# A nanobody against a bacterial SCP2 domain

The binder covered a largely helical, methionine-rich face of a bacterial SCP2 domain-containing protein, with its CDR3 reaching toward a cluster of nonpolar side chains. All structures were modelled, and every effect on binding described here was calculated rather than measured.

Target: MRGRPSGAGALRRRPDGKNKKEAGMPTVKETFEAMAGRFRADKAAGTNATIQYDVSGDGGGTWHAVIKDGACTVSAGAATNPNLTLQIAGQDWLDMLSGKQSGQMLFMSGKLKIKGDMGLAMKLGSLFQM

Starting nanobody: QVKLEESGGGLVQAGRSLRLSCAASEHLSSFIMMGWFRQAPGKERESVAVIIIDTDSTSYADSVKGRFTISRDNAKKTLYLQMNSLKPEDTAVYYCAAARDMWKPSTSWGQGTQVTVSS

Backbone model:
Amino acid sequence: MRGRPSGAGALRRRPDGKNKKEAGMPTVKETFEAMAGRFRADKAAGTNATIQYDVSGDGGGTWHAVIKDGACTVSAGAATNPNLTLQIAGQDWLDMLSGKQSGQMLFMSGKLKIKGDMGLAMKLGSLFQM
Amino acid sequence: QVKLEESGGGLVQAGRSLRLSCAASEHLSSFIMMGWFRQAPGKERESVAVIIIDTDSTSYADSVKGRFTISRDNAKKTLYLQMNSLKPEDTAVYYCAAARDMWKPSTSWGQGTQVTVSS
Repeated sequence: MRGRPSGAGALRRRPDGKNKKEAGMPTVKETFEAMAGRFRADKAAGTNATIQYDVSGDGGGTWHAVIKDGACTVSAGAATNPNLTLQIAGQDWLDMLSGKQSGQMLFMSGKLKIKGDMGLAMKLGSLFQM
Repeated sequence: QVKLEESGGGLVQAGRSLRLSCAASEHLSSFIMMGWFRQAPGKERESVAVIIIDTDSTSYADSVKGRFTISRDNAKKTLYLQMNSLKPEDTAVYYCAAARDMWKPSTSWGQGTQVTVSS
């Protein structure tokens, strides 16, 4: 029986780029790819800010969102001087977005850490409609 | 839905003090953060001061550090802003805000109280 690298001989087991956990559940990366499309420009009047997301664990990484002139762009990688940084494990991030876990409970238990502009943090939930 | 009612605004000479109050319709422990924001004519609303309810940790805008103090009284369900050494540039409508969460729309806003600082 030959051992083969998954991409060359597998009749067909294809990881979805990073071992998706369940059918229909997005990966962390996919949630950031969708984030700009959920931006509420009508709730962002006067907001010019950069938000960094440090997501730990498998499937994690760093992303940042730039909000300027009523528009939002989301990119992989760290920002130079973000106004706000959120730090969270990847599974907790997915659980928060899906409603399996509340952002309030994650913050109070120390699983969601927030650094920087707390006033921006108070508005964050209205800036992106999930 | 929580109701927030600001009071204590008014006209005051530069260099003097005012204390703003925000009465909440429920216990403050139901929020993770509360804060004061302000909006001057022709400007966007900006953060002034925020308090983390569990820890009393506070955060201030650079423009008000050392002059303004956020505090609260749980028994009275009230958030305060002590504003000392007021300047004409502090003239704005001041809003109380309370948040239960940061990921979904959970922040409630008061109707605002006008503060006018004259030379």

Numbering runs sequentially along each chain, not by an antibody scheme. Each variant was made from, and compared with, the best design so far, called the working design.

## The CDR loops on the helical face

The first change was Met102Leu in CDR3. The methionine packed against target Leu112, Ile114 and Ala121 and formed a backbone hydrogen bond with target Gly125. This change was predicted to be beneficial and entered the working design. Leucine kept these contacts except Leu112, while binder Ile32 lost target Met108. A less flexible hydrophobic side chain may have suited the site.

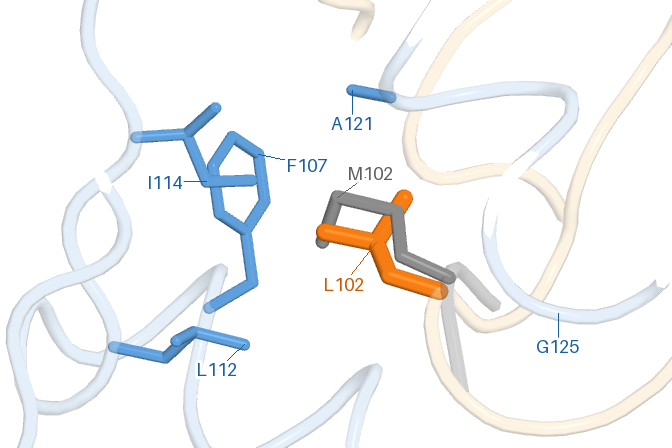
Met102Leu near target Leu112, Ile114, Ala121 and Gly125, with the old side chain gray, the new one orange and target residues blue. Throughout, dashed lines are the polar contacts of just the one model drawn; the text follows the consensus of the predictions, so the two can differ.

Phe31Leu in CDR1 came with Asp54Ser in CDR2. The original residues only grazed target Gln104 and Met108, respectively. The pair was predicted to be beneficial, and both were carried forward. Leu31 still brushed Gln104, Ser54 brushed target Phe107, and binder Pro105 lost its packing on target Gly125. Removing a charge beside nonpolar residues may have helped, but neither change was tested alone.

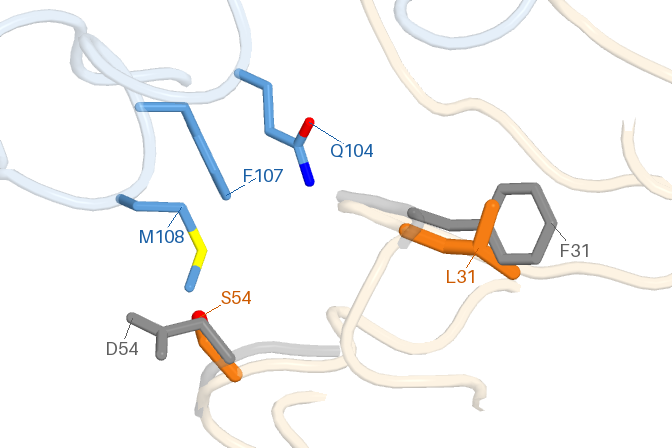
Phe31Leu and Asp54Ser near target Gln104, Phe107 and Met108.

Ile52Tyr replaced a CDR2 residue that rested on target Phe107. The predicted effect was strongly deleterious. Tyrosine also reached target Ile114 and Met118, but binder Phe37 lost target Gly119 and binder Asp101 lost its packing on target Gly103. The larger ring probably gained its contacts by unsettling the fit elsewhere.

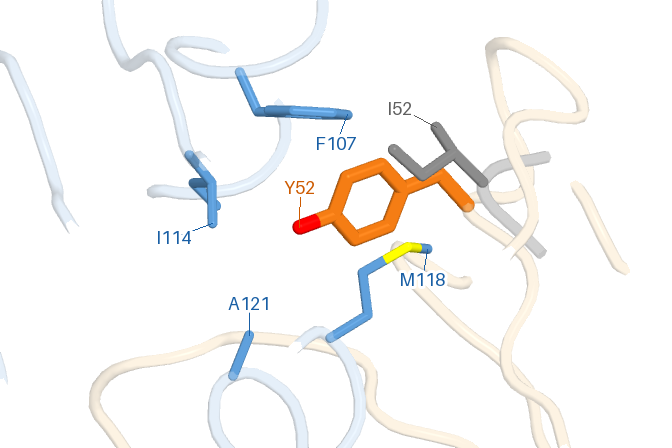
Ile52Tyr with target Phe107, Ile114, Met118 and Ala121.

## CDR1 and CDR2 around target Met118 and Met122

In CDR1, Met33 lay against target Met118, Ala121 and Met122. Met33Trp was predicted to be highly deleterious, and the variant had no reliable binding pose. A rigid indole was probably too bulky for a space that flexible methionine could fill.

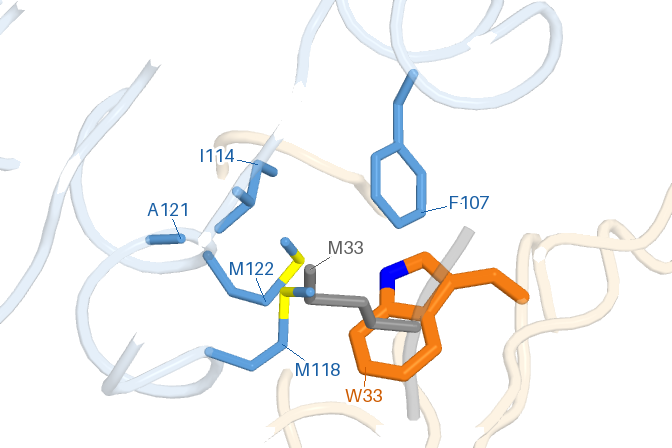
Met33Trp with target Met118, Ala121 and Met122.

Val50Glu altered a CDR2 residue packed against target Met118 and Met122. It was predicted to be severely deleterious, with no dependable placement of the binder. Burying a carboxylate against two methionines would likely cost hydration without supplying a polar partner.

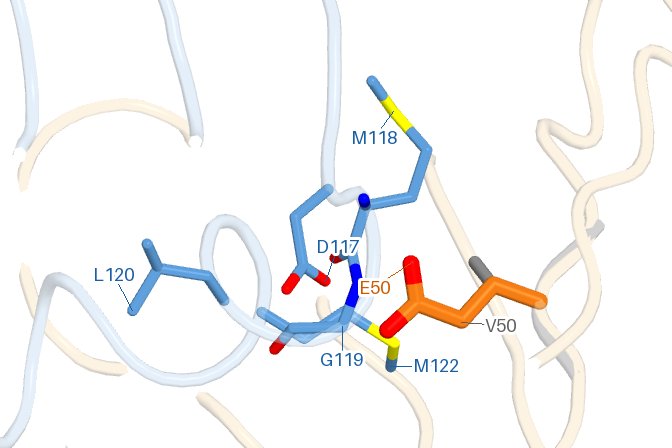
Val50Glu, laid onto the earlier design's pose, near target Asp117, Met118 and Met122.

The next variant combined Val50Thr, at that same methionine contact, with Arg100Asn in CDR3, where arginine only skimmed target Gln104. Together they were predicted to be strongly deleterious. The binder shifted, Thr50 kept Met118 but lost Met122, and binder Met33 lost target Ala121; Asn100 remained marginal. Swapping a methyl for a hydroxyl may have weakened the nonpolar patch, though Arg100Asn could have contributed.

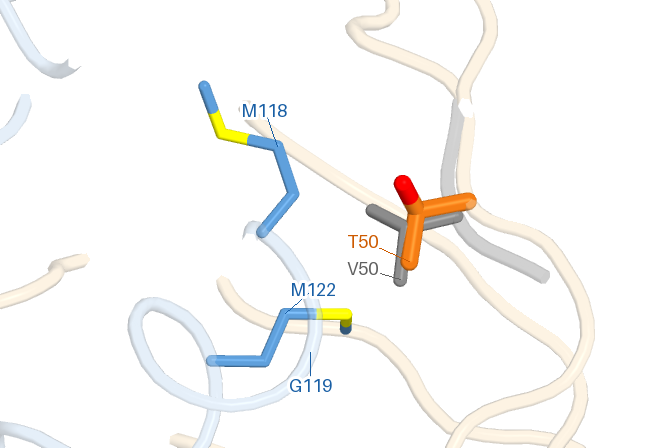
Val50Thr with target Met118, Gly119 and Met122.

Ile32Pro in CDR1 was paired with Pro105Ile in CDR3. Ile32 packed on target Gln104 and Phe107, while Pro105 lay just within reach of target Gly125 and Ser126. The prediction was strongly deleterious. Pro32 kept its partners and added target Met108, Ile105 stayed peripheral, and binder Met33 lost target Ala121. The contacts explained little, but adding one proline and removing another could have reshaped either loop.

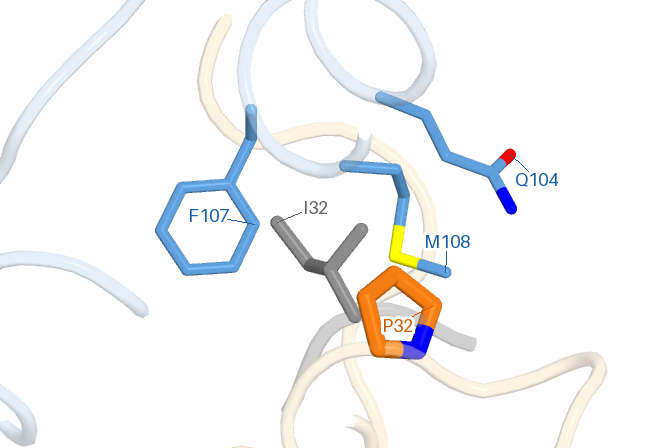
Ile32Pro with target Gln104, Phe107 and Met108.

Gly35, at the end of CDR1, made only faint contact with target Met122. Gly35Leu was predicted to be very deleterious, and no credible complex emerged. The absence of a side chain here probably left room for Met122.

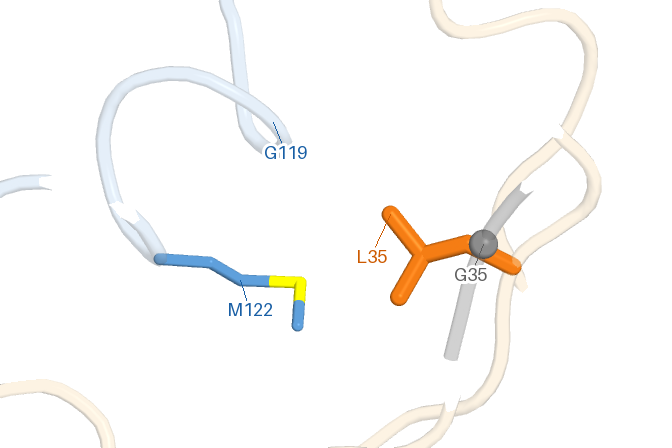
Gly35Leu near target Gly119 and Met122.

## Along CDR3 and its neighbours

Lys104Gly removed a CDR3 side chain that scarcely met target Gly125. The change was predicted to be neutral and was not kept. Glycine brushed target Gly125 and Met130, and binder Glu44 lost target Ala45. The lysine apparently contributed little in this design.

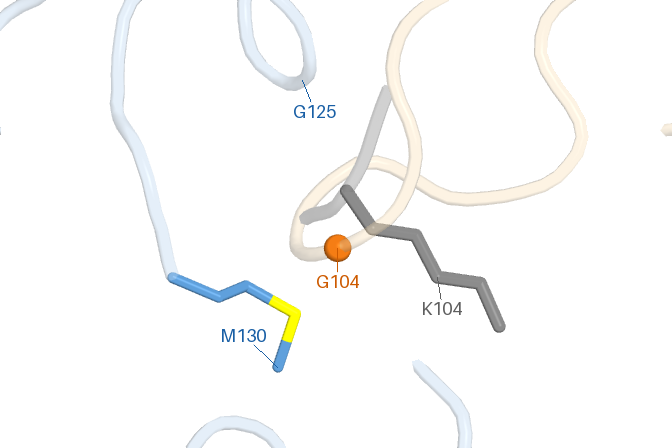
Lys104Gly near target Gly125 and Met130.

Val50Phe and Lys104Thr then changed both the valine on target Met118 and Met122 and the lysine near target Gly125. This combination was predicted to be highly deleterious and gave no trustworthy pose. Since position 104 had tolerated glycine, crowding by Phe50 seemed the likelier cause, although it was not isolated.

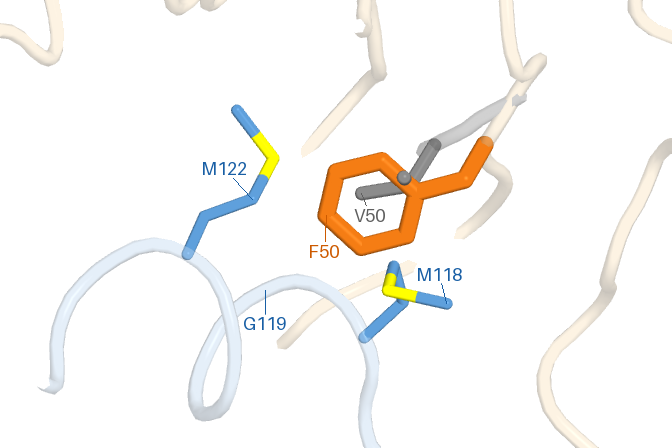
Val50Phe with target Met118, Gly119 and Met122.

Leu102 packed on target Ile114 and hydrogen-bonded through its backbone to target Gly125. For Leu102Phe, the predicted effect was severely deleterious, and the binder could not be placed with confidence. The site had accepted methionine and leucine, so a broad, rigid ring probably exceeded the available space.

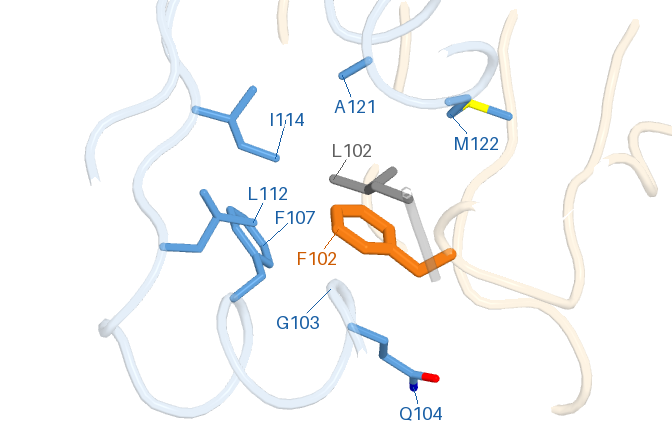
Leu102Phe among target Phe107, Leu112, Ile114 and Ala121.

Ser30Ala in CDR1 accompanied Ala97Pro at the base of CDR3. The backbone of Ser30 hydrogen-bonded to target Gln104, and Ala97 lightly touched target Met122. The pair was predicted to be deleterious. Ala30 kept the bond, which needed no side chain. Pro97 packed on Met122 while framework Phe37 lost that contact, suggesting competition for the methionine.

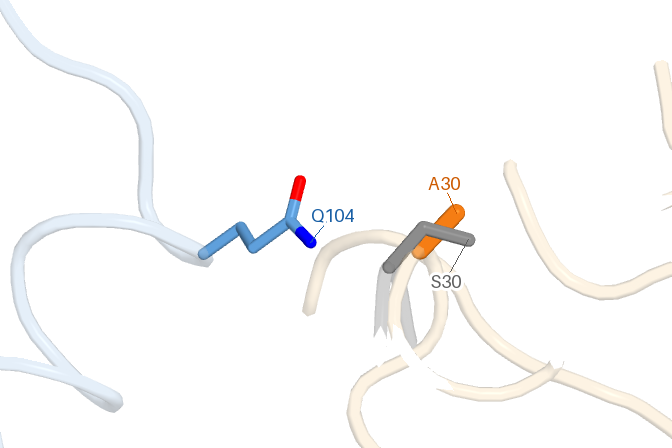
Ser30Ala beside target Gln104.

Ala99Phe and Thr107Asn were both CDR3 changes. Ala99 sat at the edge of target Met122, whose backbone was hydrogen-bonded to Thr107. Their joint effect was predicted to be strongly deleterious, leaving no convincing pose. Crowding by phenylalanine or loss of the threonine's bond could each have been responsible.

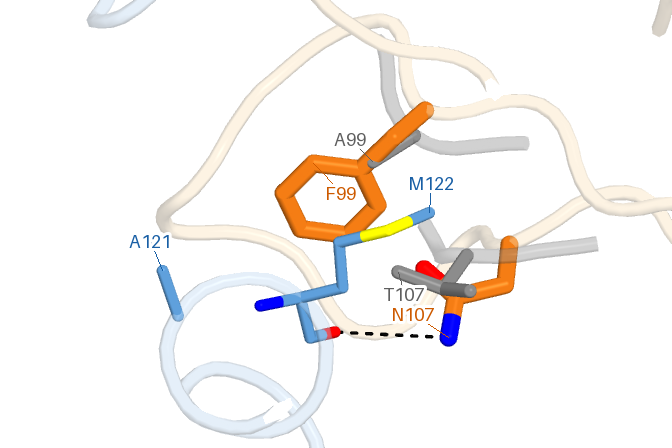
Ala99Phe and Thr107Asn with target Ala121 and Met122.

Ala97Ile and Ala98Leu enlarged two CDR3 residues that hardly reached target Met122. This variant was predicted to be deleterious. Ile97 packed on Met122, Leu98 remained marginal, and binder Phe37 again lost the methionine. As with proline, extra bulk at position 97 may have displaced an existing contact, though both results came from paired changes.

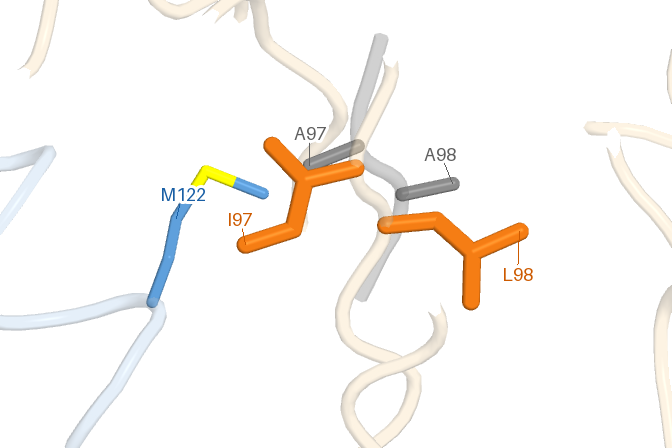
Ala97Ile and Ala98Leu beside target Met122.

## The CDR3 tip and the CDR1 edge

Trp103Tyr changed the CDR3 aromatic that packed on target Trp93 and Met96. It was predicted to be strongly beneficial and joined the working design. Tyrosine hydrogen-bonded to target Tyr53 and packed against target Trp93, Leu97, Leu124, Phe128 and Met130. Binder Leu102 gained target Leu86 and Leu124, and the backbone bond to target Gln104 passed from binder Ser30 to Ser29. The smaller ring probably let the loop settle further into this hydrophobic pocket, where its hydroxyl found a partner.

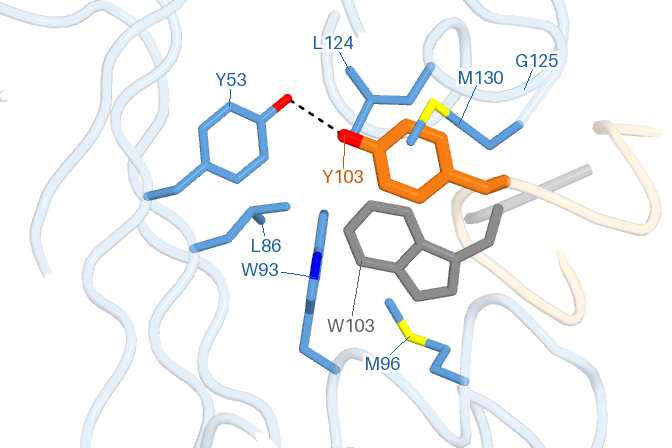
Trp103Tyr with target Tyr53, Trp93, Met96, Leu124 and Met130.

Asp101Gln and Lys104Pro lay on either side of that tip. Asp101 packed on target Gly103 and hydrogen-bonded to the backbone of target Gly103 and Gln104. Lys104 now bonded to the backbone of target Leu97 and packed on Leu97 and target Met130. The pair was predicted to be highly deleterious. Gln101 packed on Gly103 and Gln104, Pro104 kept only Met130, and both positions lost their hydrogen bonds. Those losses probably mattered, but their shares could not be separated.

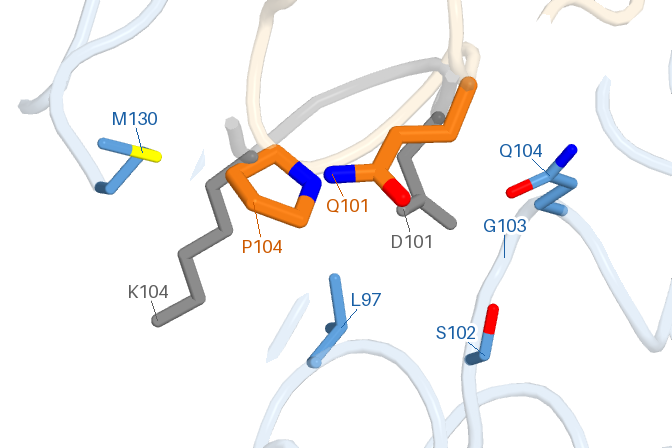
Asp101Gln and Lys104Pro with target Leu97, Gly103, Gln104 and Met130.

Ser29Gly changed the CDR1 residue whose backbone bonded to target Gln104. The prediction was neutral, and the working design kept serine. Glycine preserved the bond, suggesting that the side chain was dispensable.

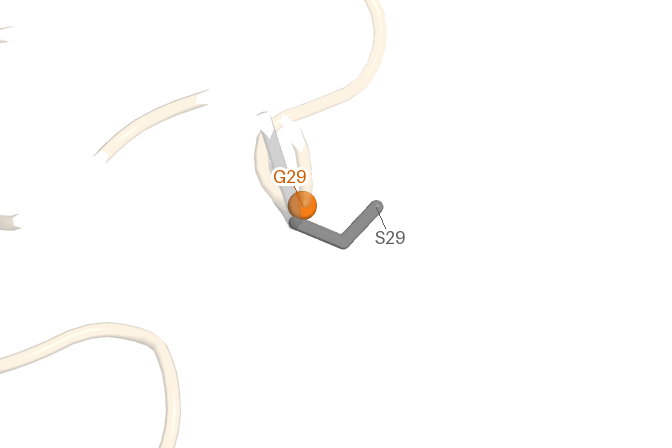
Ser29Gly, with no target residue close enough to be drawn.

## The resulting complex

The best design carried Phe31Leu, Asp54Ser, Met102Leu and Trp103Tyr. It had a confidently modelled interface and was predicted to bind much better than the starting nanobody.

Final nanobody: QVKLEESGGGLVQAGRSLRLSCAASEHLSSLIMMGWFRQAPGKERESVAVIIISTDSTSYADSVKGRFTISRDNAKKTLYLQMNSLKPEDTAVYYCAAARDLYKPSTSWGQGTQVTVSS

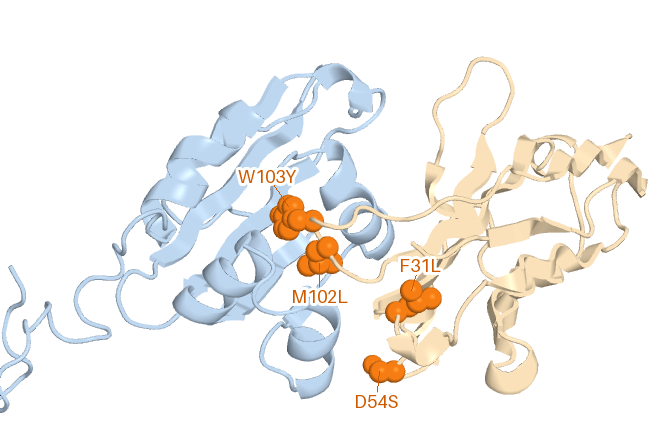
The final complex, with the target pale blue, the binder pale orange and side chains that differ from the start shown as orange spheres.

## What this target wants from a binder

The predictions favored a closely fitted CDR3 tip. Binder position 102 suited leucine, a medium-sized aliphatic residue, against target Leu86, Leu112, Ile114 and Leu124. Position 103 suited tyrosine, with its ring among nonpolar residues and its hydroxyl available to target Tyr53. Binder Asp101, Lys104 and Thr107 supplied hydrogen bonds to the target backbone and appeared worth keeping, though the evidence came from paired changes and Lys104 had been dispensable before Tyr103 arrived.

Across target Phe107, Met118 and Met122, the predictions favored the existing hydrophobic set of binder Ile32, Met33, Phe37, Val50 and Ile52, with glycine at 35 and probably alanines at 97 to 99 leaving room. Position 29 tolerated losing its side chain, and leucine at 31 with serine at 54 was favored as a pair.

The changes to avoid were large aromatics at binder positions 33, 52 and 102, bulk at 35, and charge at 50, probably along with other polar or bulky residues there. Added contacts were no guarantee of better predicted binding, especially when they displaced existing ones.